Designing a minibinder against an AraC family regulator

The surface this binder covers is a patch of helices and adjoining loops on an AraC family transcriptional regulator from Actinomycetota. It offers a mix of nonpolar, polar and charged side chains to a helical minibinder of 73 residues. All structures and binding effects here are computed, and none is measured.

Target sequence: MASTTPALDTELLRRMRLARDAMDRDWAEPLDVAAVAARAGYSRYHFVRLFHDVYGETPGRYLARRRIERAQDLLRTANLTVTEICMLVGFTSLGSFCTRFKQELGMTPTEFRRRARATDSSAIPGCFVLFWAGGFRKDR

Starting binder: SAQEIVSQLMQDNFNDVLRHKLAYLERRRERRRTMGGEERAILDALDEERMEEVNEKYERIFQSLFALWLALA

The predicted pose of the binder on its target:
Amino acid sequence: MASTTPALDTELLRRMRLARDAMDRDWAEPLDVAAVAARAGYSRYHFVRLFHDVYGETPGRYLARRRIERAQDLLRTANLTVTEICMLVGFTSLGSFCTRFKQELGMTPTEFRRRARATDSSAIPGCFVLFWAGGFRKDR
Amino acid sequence: SAQEIVSQLMQDNFNDVLRHKLAYLERRRERRRTMGGEERAILDALDEERMEEVNEKYERIFQSLFALWLALA
């Protein structure tokens, strides 16, 4: 069945969503783009292009952004070193983590933690919310 | 205050579960570097079972501490 509109194919959207969900599930693991692509039924090159078409960014960039979002959550709520947070969210080098964090947020992880904790006045303990809602309860 | 103490205990236990998760991830990564096949699969499964027991323990602790935190509100 051929599409006569610019709308994306339903099967394509389903496969891209399954790939994204797998990346979200394993967000802390090294990204094997070829393996994720093969699981979705595409070559690496086609998968990266299609993922970008559907989500507006490459799979690698998407995953890095998700990891930085999780790092922000941990910097606000966890009593872990920046190095421990770096490793927990899936970076293998503190240097690359700090570079990417500054690129996304405009400040270092240490500066972010200091500022975020100075302004935190939540009535419900943030660790409870993050544990149940933040994806740290089980697995990764 | 009592409520602040309970909140700190919740924070401590959250940090504990995160440290268990970090140690689990490091063991899993090391097995992927040093072994493969059936041996790795067996050890991964055992370690995952142990991690599930840890998660269950901390869920119960969090549930109890949060109930106490609410009661002190």

The starting binder has no reliable modelled placement on the target. Each mutant is made from the best design so far and compared with it.

With R29L in place, the binder is predicted to bind about as well as the start. The edit replaces a charged side chain on the binder's first helix with a nonpolar one, which only grazes target Met87. So marginal a contact probably adds little, and Arg29 stays.

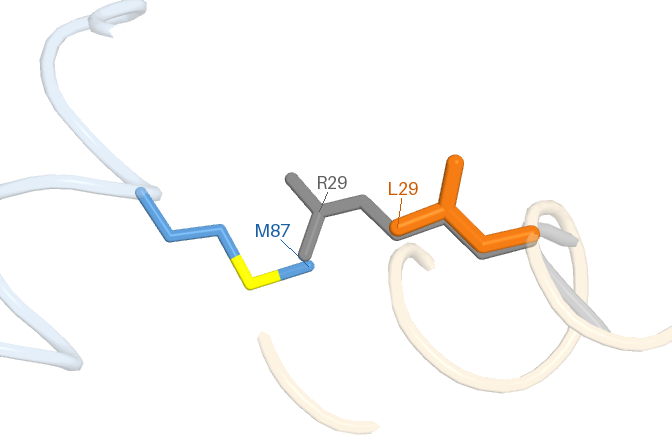
R29L beside target Met87, with the old binder overlaid on the new pose, the old side chain gray, the new one orange and the target blue. In every panel, a dashed line is a polar contact in that particular model; the text goes by what most predictions agree on, which may be fewer bonds.

The modelled interface after M10Y, K21Y and L25V is less stable. The first helix gains two aromatic rings and trades a leucine for valine, which is less comfortable in helices. Neither version has a dependable placement, so contacts cannot explain the loss. The edits are dropped.

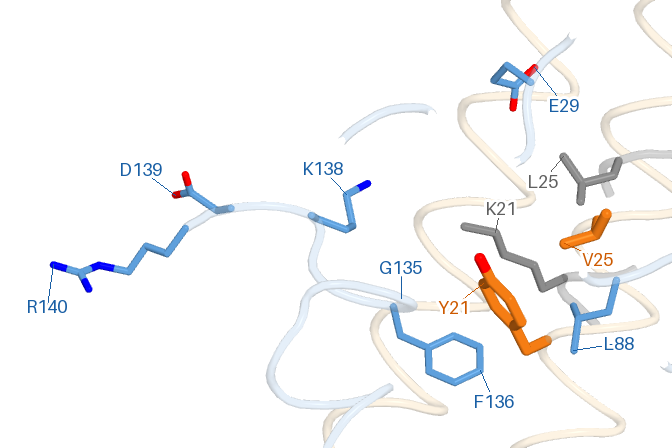
K21Y and L25V, with target residues including Glu29, Leu88, Phe136 and Lys138.

Y58H, on the binder's second helix, favors predicted binding. The binder now settles into a defined position, although the smaller His58 only brushes target Phe131, which hardly explains the gain. This becomes the best design so far.

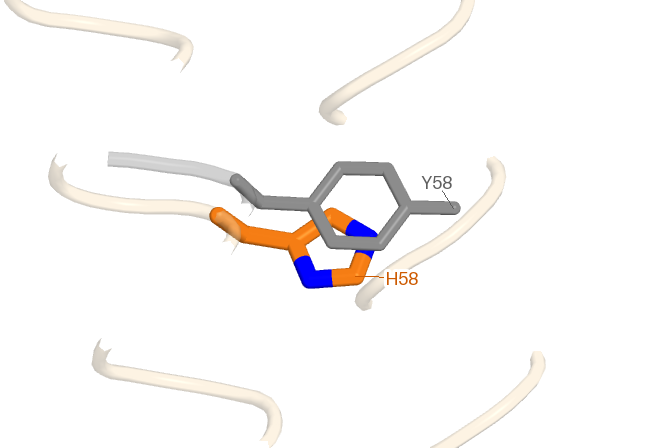
Y58H, with no target residue near enough to be drawn.

The K21Q mutant is expected to bind less avidly than the best design so far. Lys21, on the binder's first helix, lies against target Leu88 and hydrogen-bonds to the backbone of target Phe136. With the shorter, neutral glutamine, the placement becomes uncertain. Lysine's reach or charge may matter in this sequence, and it stays.

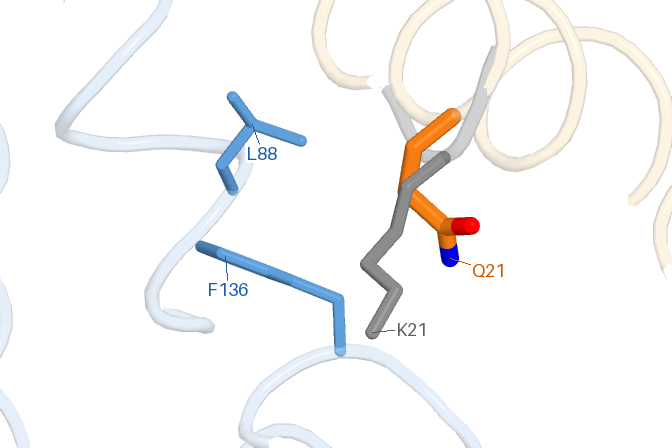
K21Q with target Leu88 and Phe136.

With F14M in the first helix, predicted binding is weaker. Binder Phe14 sits against target Leu74, Cys127 and Leu130, while the methionine version finds no clear position. A flexible chain probably fills this nonpolar site less well than a broad, rigid ring, so Phe14 is retained.

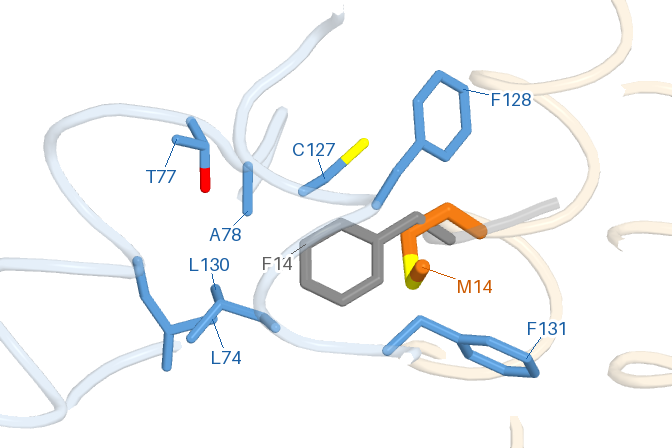
F14M among target residues including Leu74, Cys127, Leu130 and Phe131.

The computed interface after L22Y, R29A and F62V is far less stable. On the binder's first helix, Leu22 contacts target Glu84, Met87 and Leu88, and Arg29 also meets that methionine. On its second, Phe62 rests against target Cys127, Phe128 and Phe131. The mutant cannot be placed reliably. Tyrosine may crowd its site while alanine and valine leave gaps, but these effects cannot be separated, and all three edits are discarded.

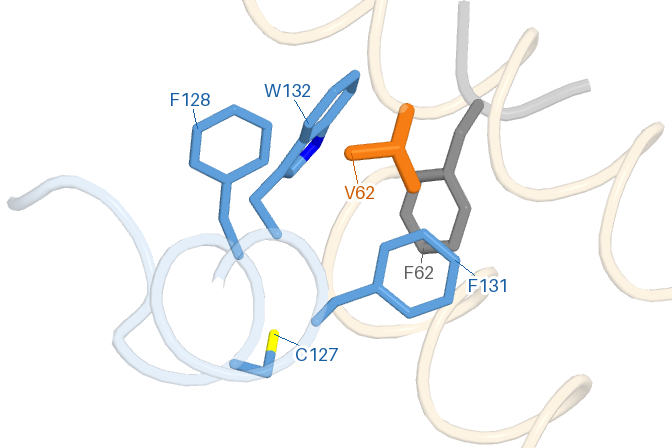
F62V with target Cys127, Phe128, Phe131 and Trp132.

F66Y, on the second helix, disfavors predicted binding. Binder Phe66 lies against target Phe128, and adding a hydroxyl leaves the complex poorly defined. One possible reason is that the polar group has to shed water without finding a hydrogen-bond partner. Phe66 stays.

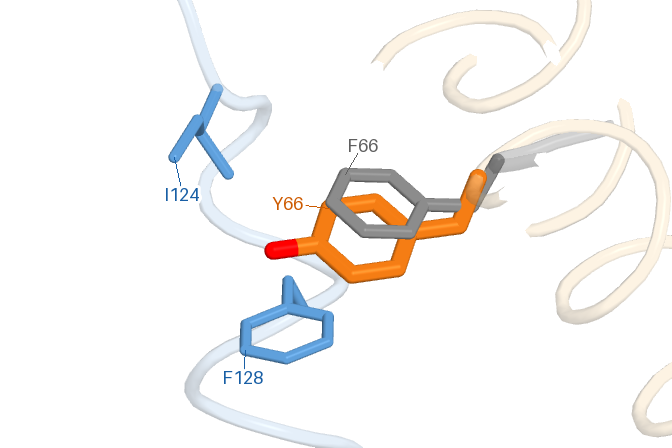
F66Y beside target Ile124 and Phe128.

The F14I mutant is expected to bind less tightly. Binder Phe14's fit against target Leu74, Cys127 and Leu130 again gives way to an uncertain placement, and the edit is dropped. Flexible methionine and branched isoleucine both fall short, suggesting that the site needs the ring's size and shape as well as its hydrophobicity.

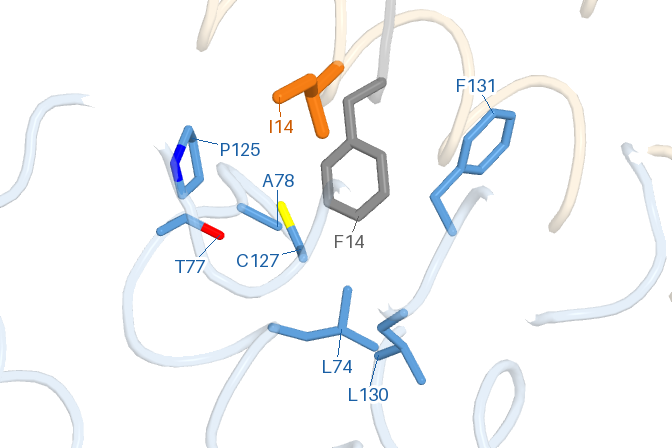
F14I among target residues including Leu74, Pro125, Cys127 and Leu130.

With M10W, E26F and R32F in its first helix, the binder is predicted to bind far worse. Beforehand, its Met10 contacts target Ile124, its Glu26 has no lasting partner, and its Arg32 skims target Pro30. Afterwards no arrangement is convincing. Tryptophan may be too bulky, or the phenylalanines may sit poorly where charged groups could face water. No single edit can be blamed, and none is kept.

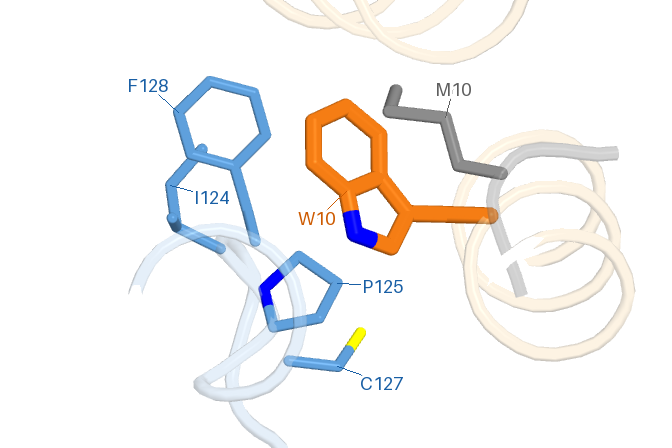
M10W with target Ile124, Pro125, Cys127 and Phe128.

The modelled interface after L18H, R19Y and F66R is much less stable. Binder Leu18 nestles among target Leu74, Leu80 and Leu88. Its first-helix neighbor Arg19 touches target Leu80, hydrogen-bonds to the backbone of target Asn79 and forms a salt bridge with target Glu84. Binder Phe66 covers target Phe128. The mutant has no settled position, plausibly because it puts polar groups on nonpolar patches while also removing the salt bridge. The set is rejected.

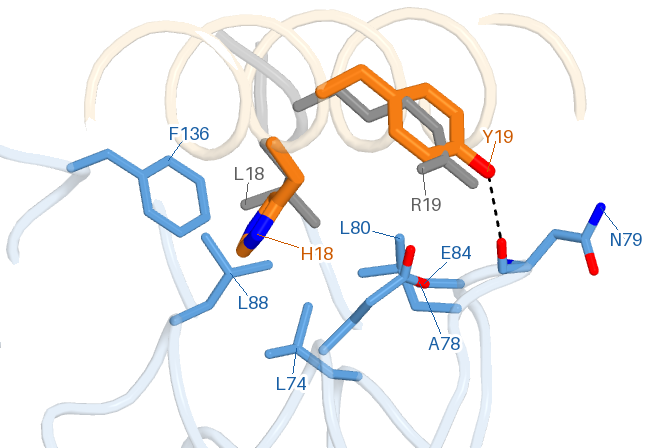
L18H and R19Y, with target residues including Leu74, Asn79, Leu80, Glu84 and Leu88.

K21S strongly disfavors predicted binding and leaves the placement unresolved. Serine is probably too short to reach target Leu88 or the Phe136 backbone as binder Lys21 does, and it is a weaker helix former. Either would fit a larger loss than with glutamine. Lysine remains.

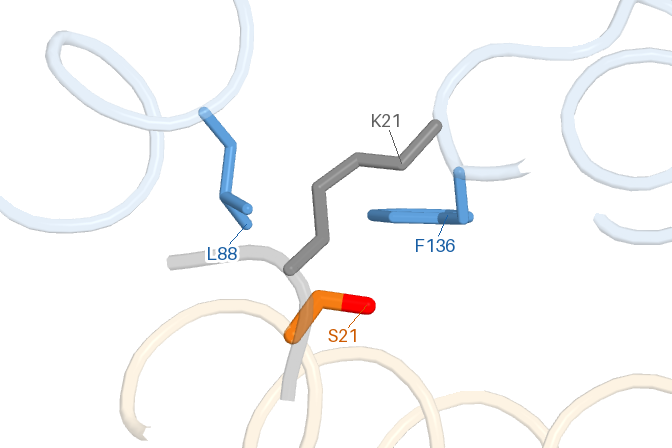
K21S with target Leu88 and Phe136.

The L18I mutant is expected to bind far less avidly. Binder Leu18 fits against target Leu74, Leu80 and Leu88, yet its isomer gives no trustworthy complex. Isoleucine branches closer to the backbone, so shape or helix preference probably matters here even when size and hydrophobicity are matched. Leu18 is kept.

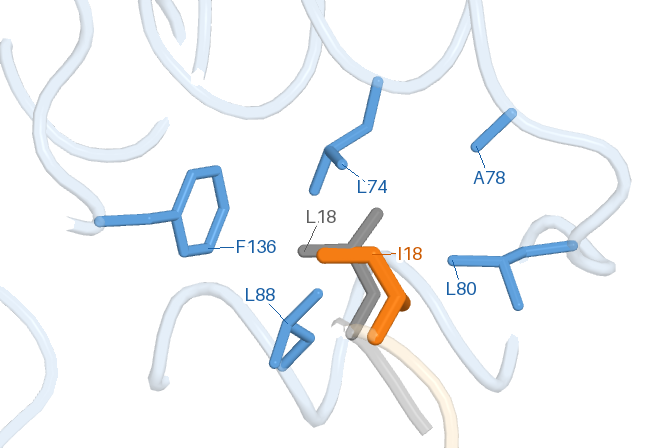
L18I among target Leu74, Ala78, Leu80, Leu88 and Phe136.

With S7M early in the first helix, predicted binding is weaker. Binder Ser7 has no persistent contact with the target, and the mutant's position is unclear, so the contacts offer no explanation. The edit is dropped.

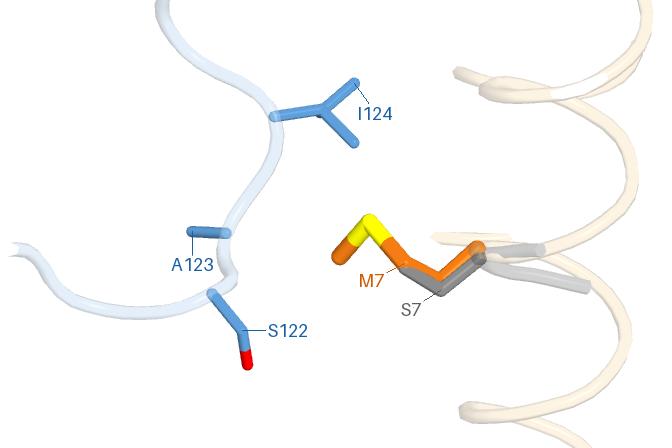
S7M near target Ser122, Ala123 and Ile124.

The computed interface after F62M is more stable. On the binder's second helix, Met62 keeps the ring's contacts with target Phe128 and Phe131 but gives up target Cys127. Meanwhile, binder Phe14 loses target Leu74 and gains target Thr77. Methionine packs well against aromatic rings, and its flexibility may let the helices settle differently, with a reach that the earlier valine lacks. F62M joins Y58H in the best design so far.

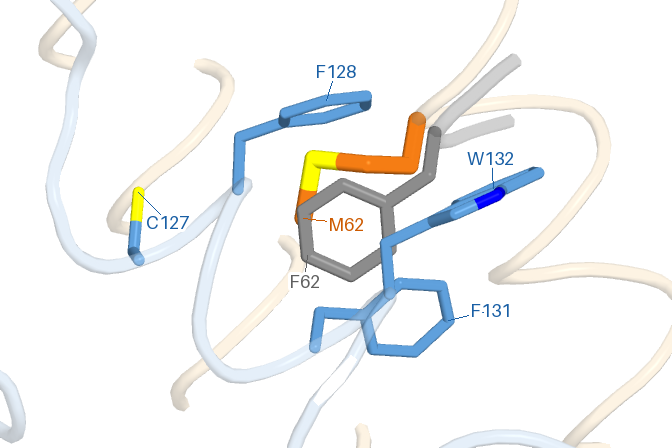
F62M with target Cys127, Phe128, Phe131 and Trp132.

N15D, on the first helix, strongly favors predicted binding. Binder Asn15 already lies against target Asn79 and hydrogen-bonds to its backbone. Asp15 keeps these interactions and adds a hydrogen bond to the Asn79 side chain and contact with target Leu80. A carboxylate is a strong hydrogen-bond acceptor and probably grips this loop better with almost no change in size. The edit is carried forward.

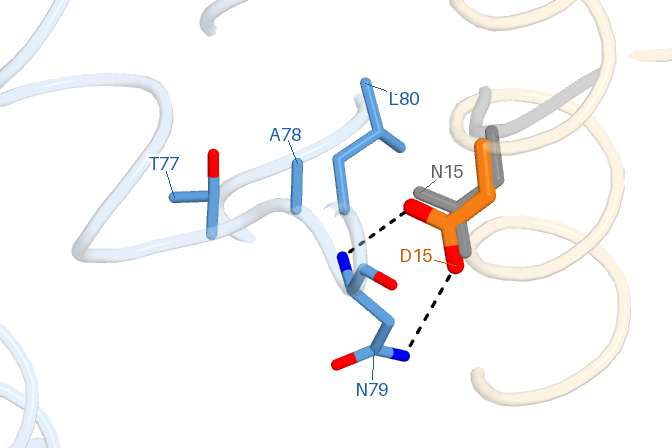
N15D with target Thr77, Ala78, Asn79 and Leu80.

The mutant combining V17A, K21Q and Y24D is expected to bind more avidly than the best design so far. All three sit on the binder's first helix. Val17 rests on target Phe131, which Ala17 only grazes. Lys21, which in this design just contacts target Leu88, gives way to a glutamine that hydrogen-bonds to the backbone of target Phe136 and lies against target Lys138. Neither Tyr24 nor Asp24 holds a lasting contact. K21Q alone lowers predicted binding in the earlier design, so either its effect depends on the surrounding sequence or its companions outweigh its cost. All three are kept, and the credit belongs to the set.

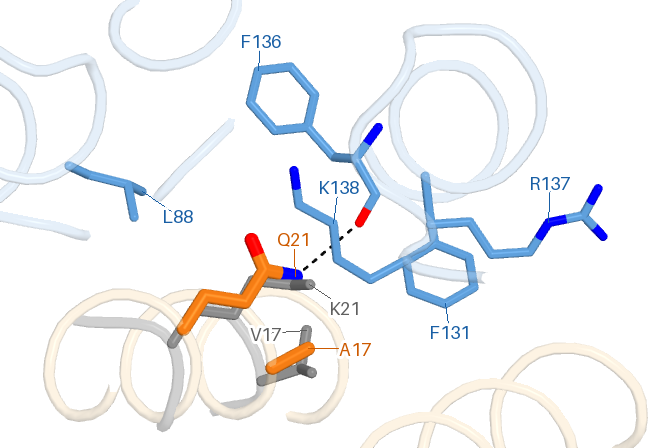
K21Q and V17A with target Leu88, Phe131, Phe136, Arg137 and Lys138.

The best design overall carries N15D, V17A, K21Q, Y24D, Y58H and F62M. It has a confidently modelled interface and is predicted to bind far better than the start.

Final binder: SAQEIVSQLMQDNFDDALRHQLADLERRRERRRTMGGEERAILDALDEERMEEVNEKHERIMQSLFALWLALA

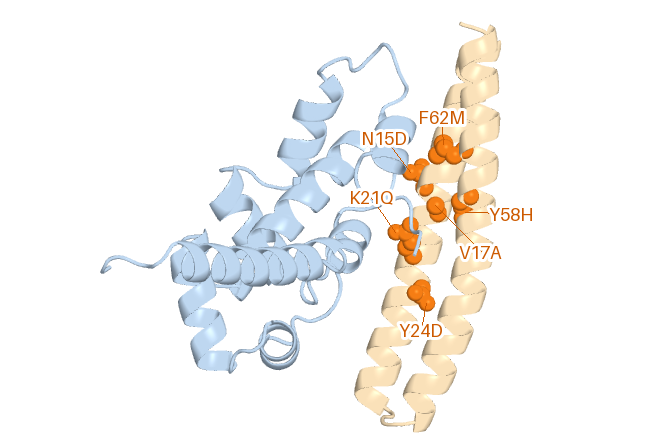
The whole final complex, with the target pale blue, the binder pale orange and the side chains that differ from the start as orange spheres.

For this target, the predictions favor a closely fitted nonpolar core. On the binder's first helix, that means phenylalanine at 14 against target Cys127, Leu130 and Phe131, and leucine at 18 among target Leu74, Leu80 and Leu88. On the second, it means flexible methionine at 62 against target Phe128 and Phe131, and phenylalanine at 66 against target Ile124 and Phe128. Binder Met10, Leu22, Leu25 and Trp69 extend the core, though none is tested alone.

Around the core, the predictions favor well-matched polar groups, above all aspartate at binder position 15 facing target Asn79. Binder position 21 appears to suit a long polar side chain, lysine or glutamine depending on context, and histidine is preferred over tyrosine at 58 for unclear reasons. The final model also has salt bridges from binder Arg19, Arg32 and Glu59 to target Glu84, Glu29 and Arg137, respectively.

The predictions argue against methionine or isoleucine at binder position 14, isoleucine at 18, serine at 21, tyrosine at 66 and methionine at 7. On this surface, even a conservative swap in the core can cost a good deal of predicted binding.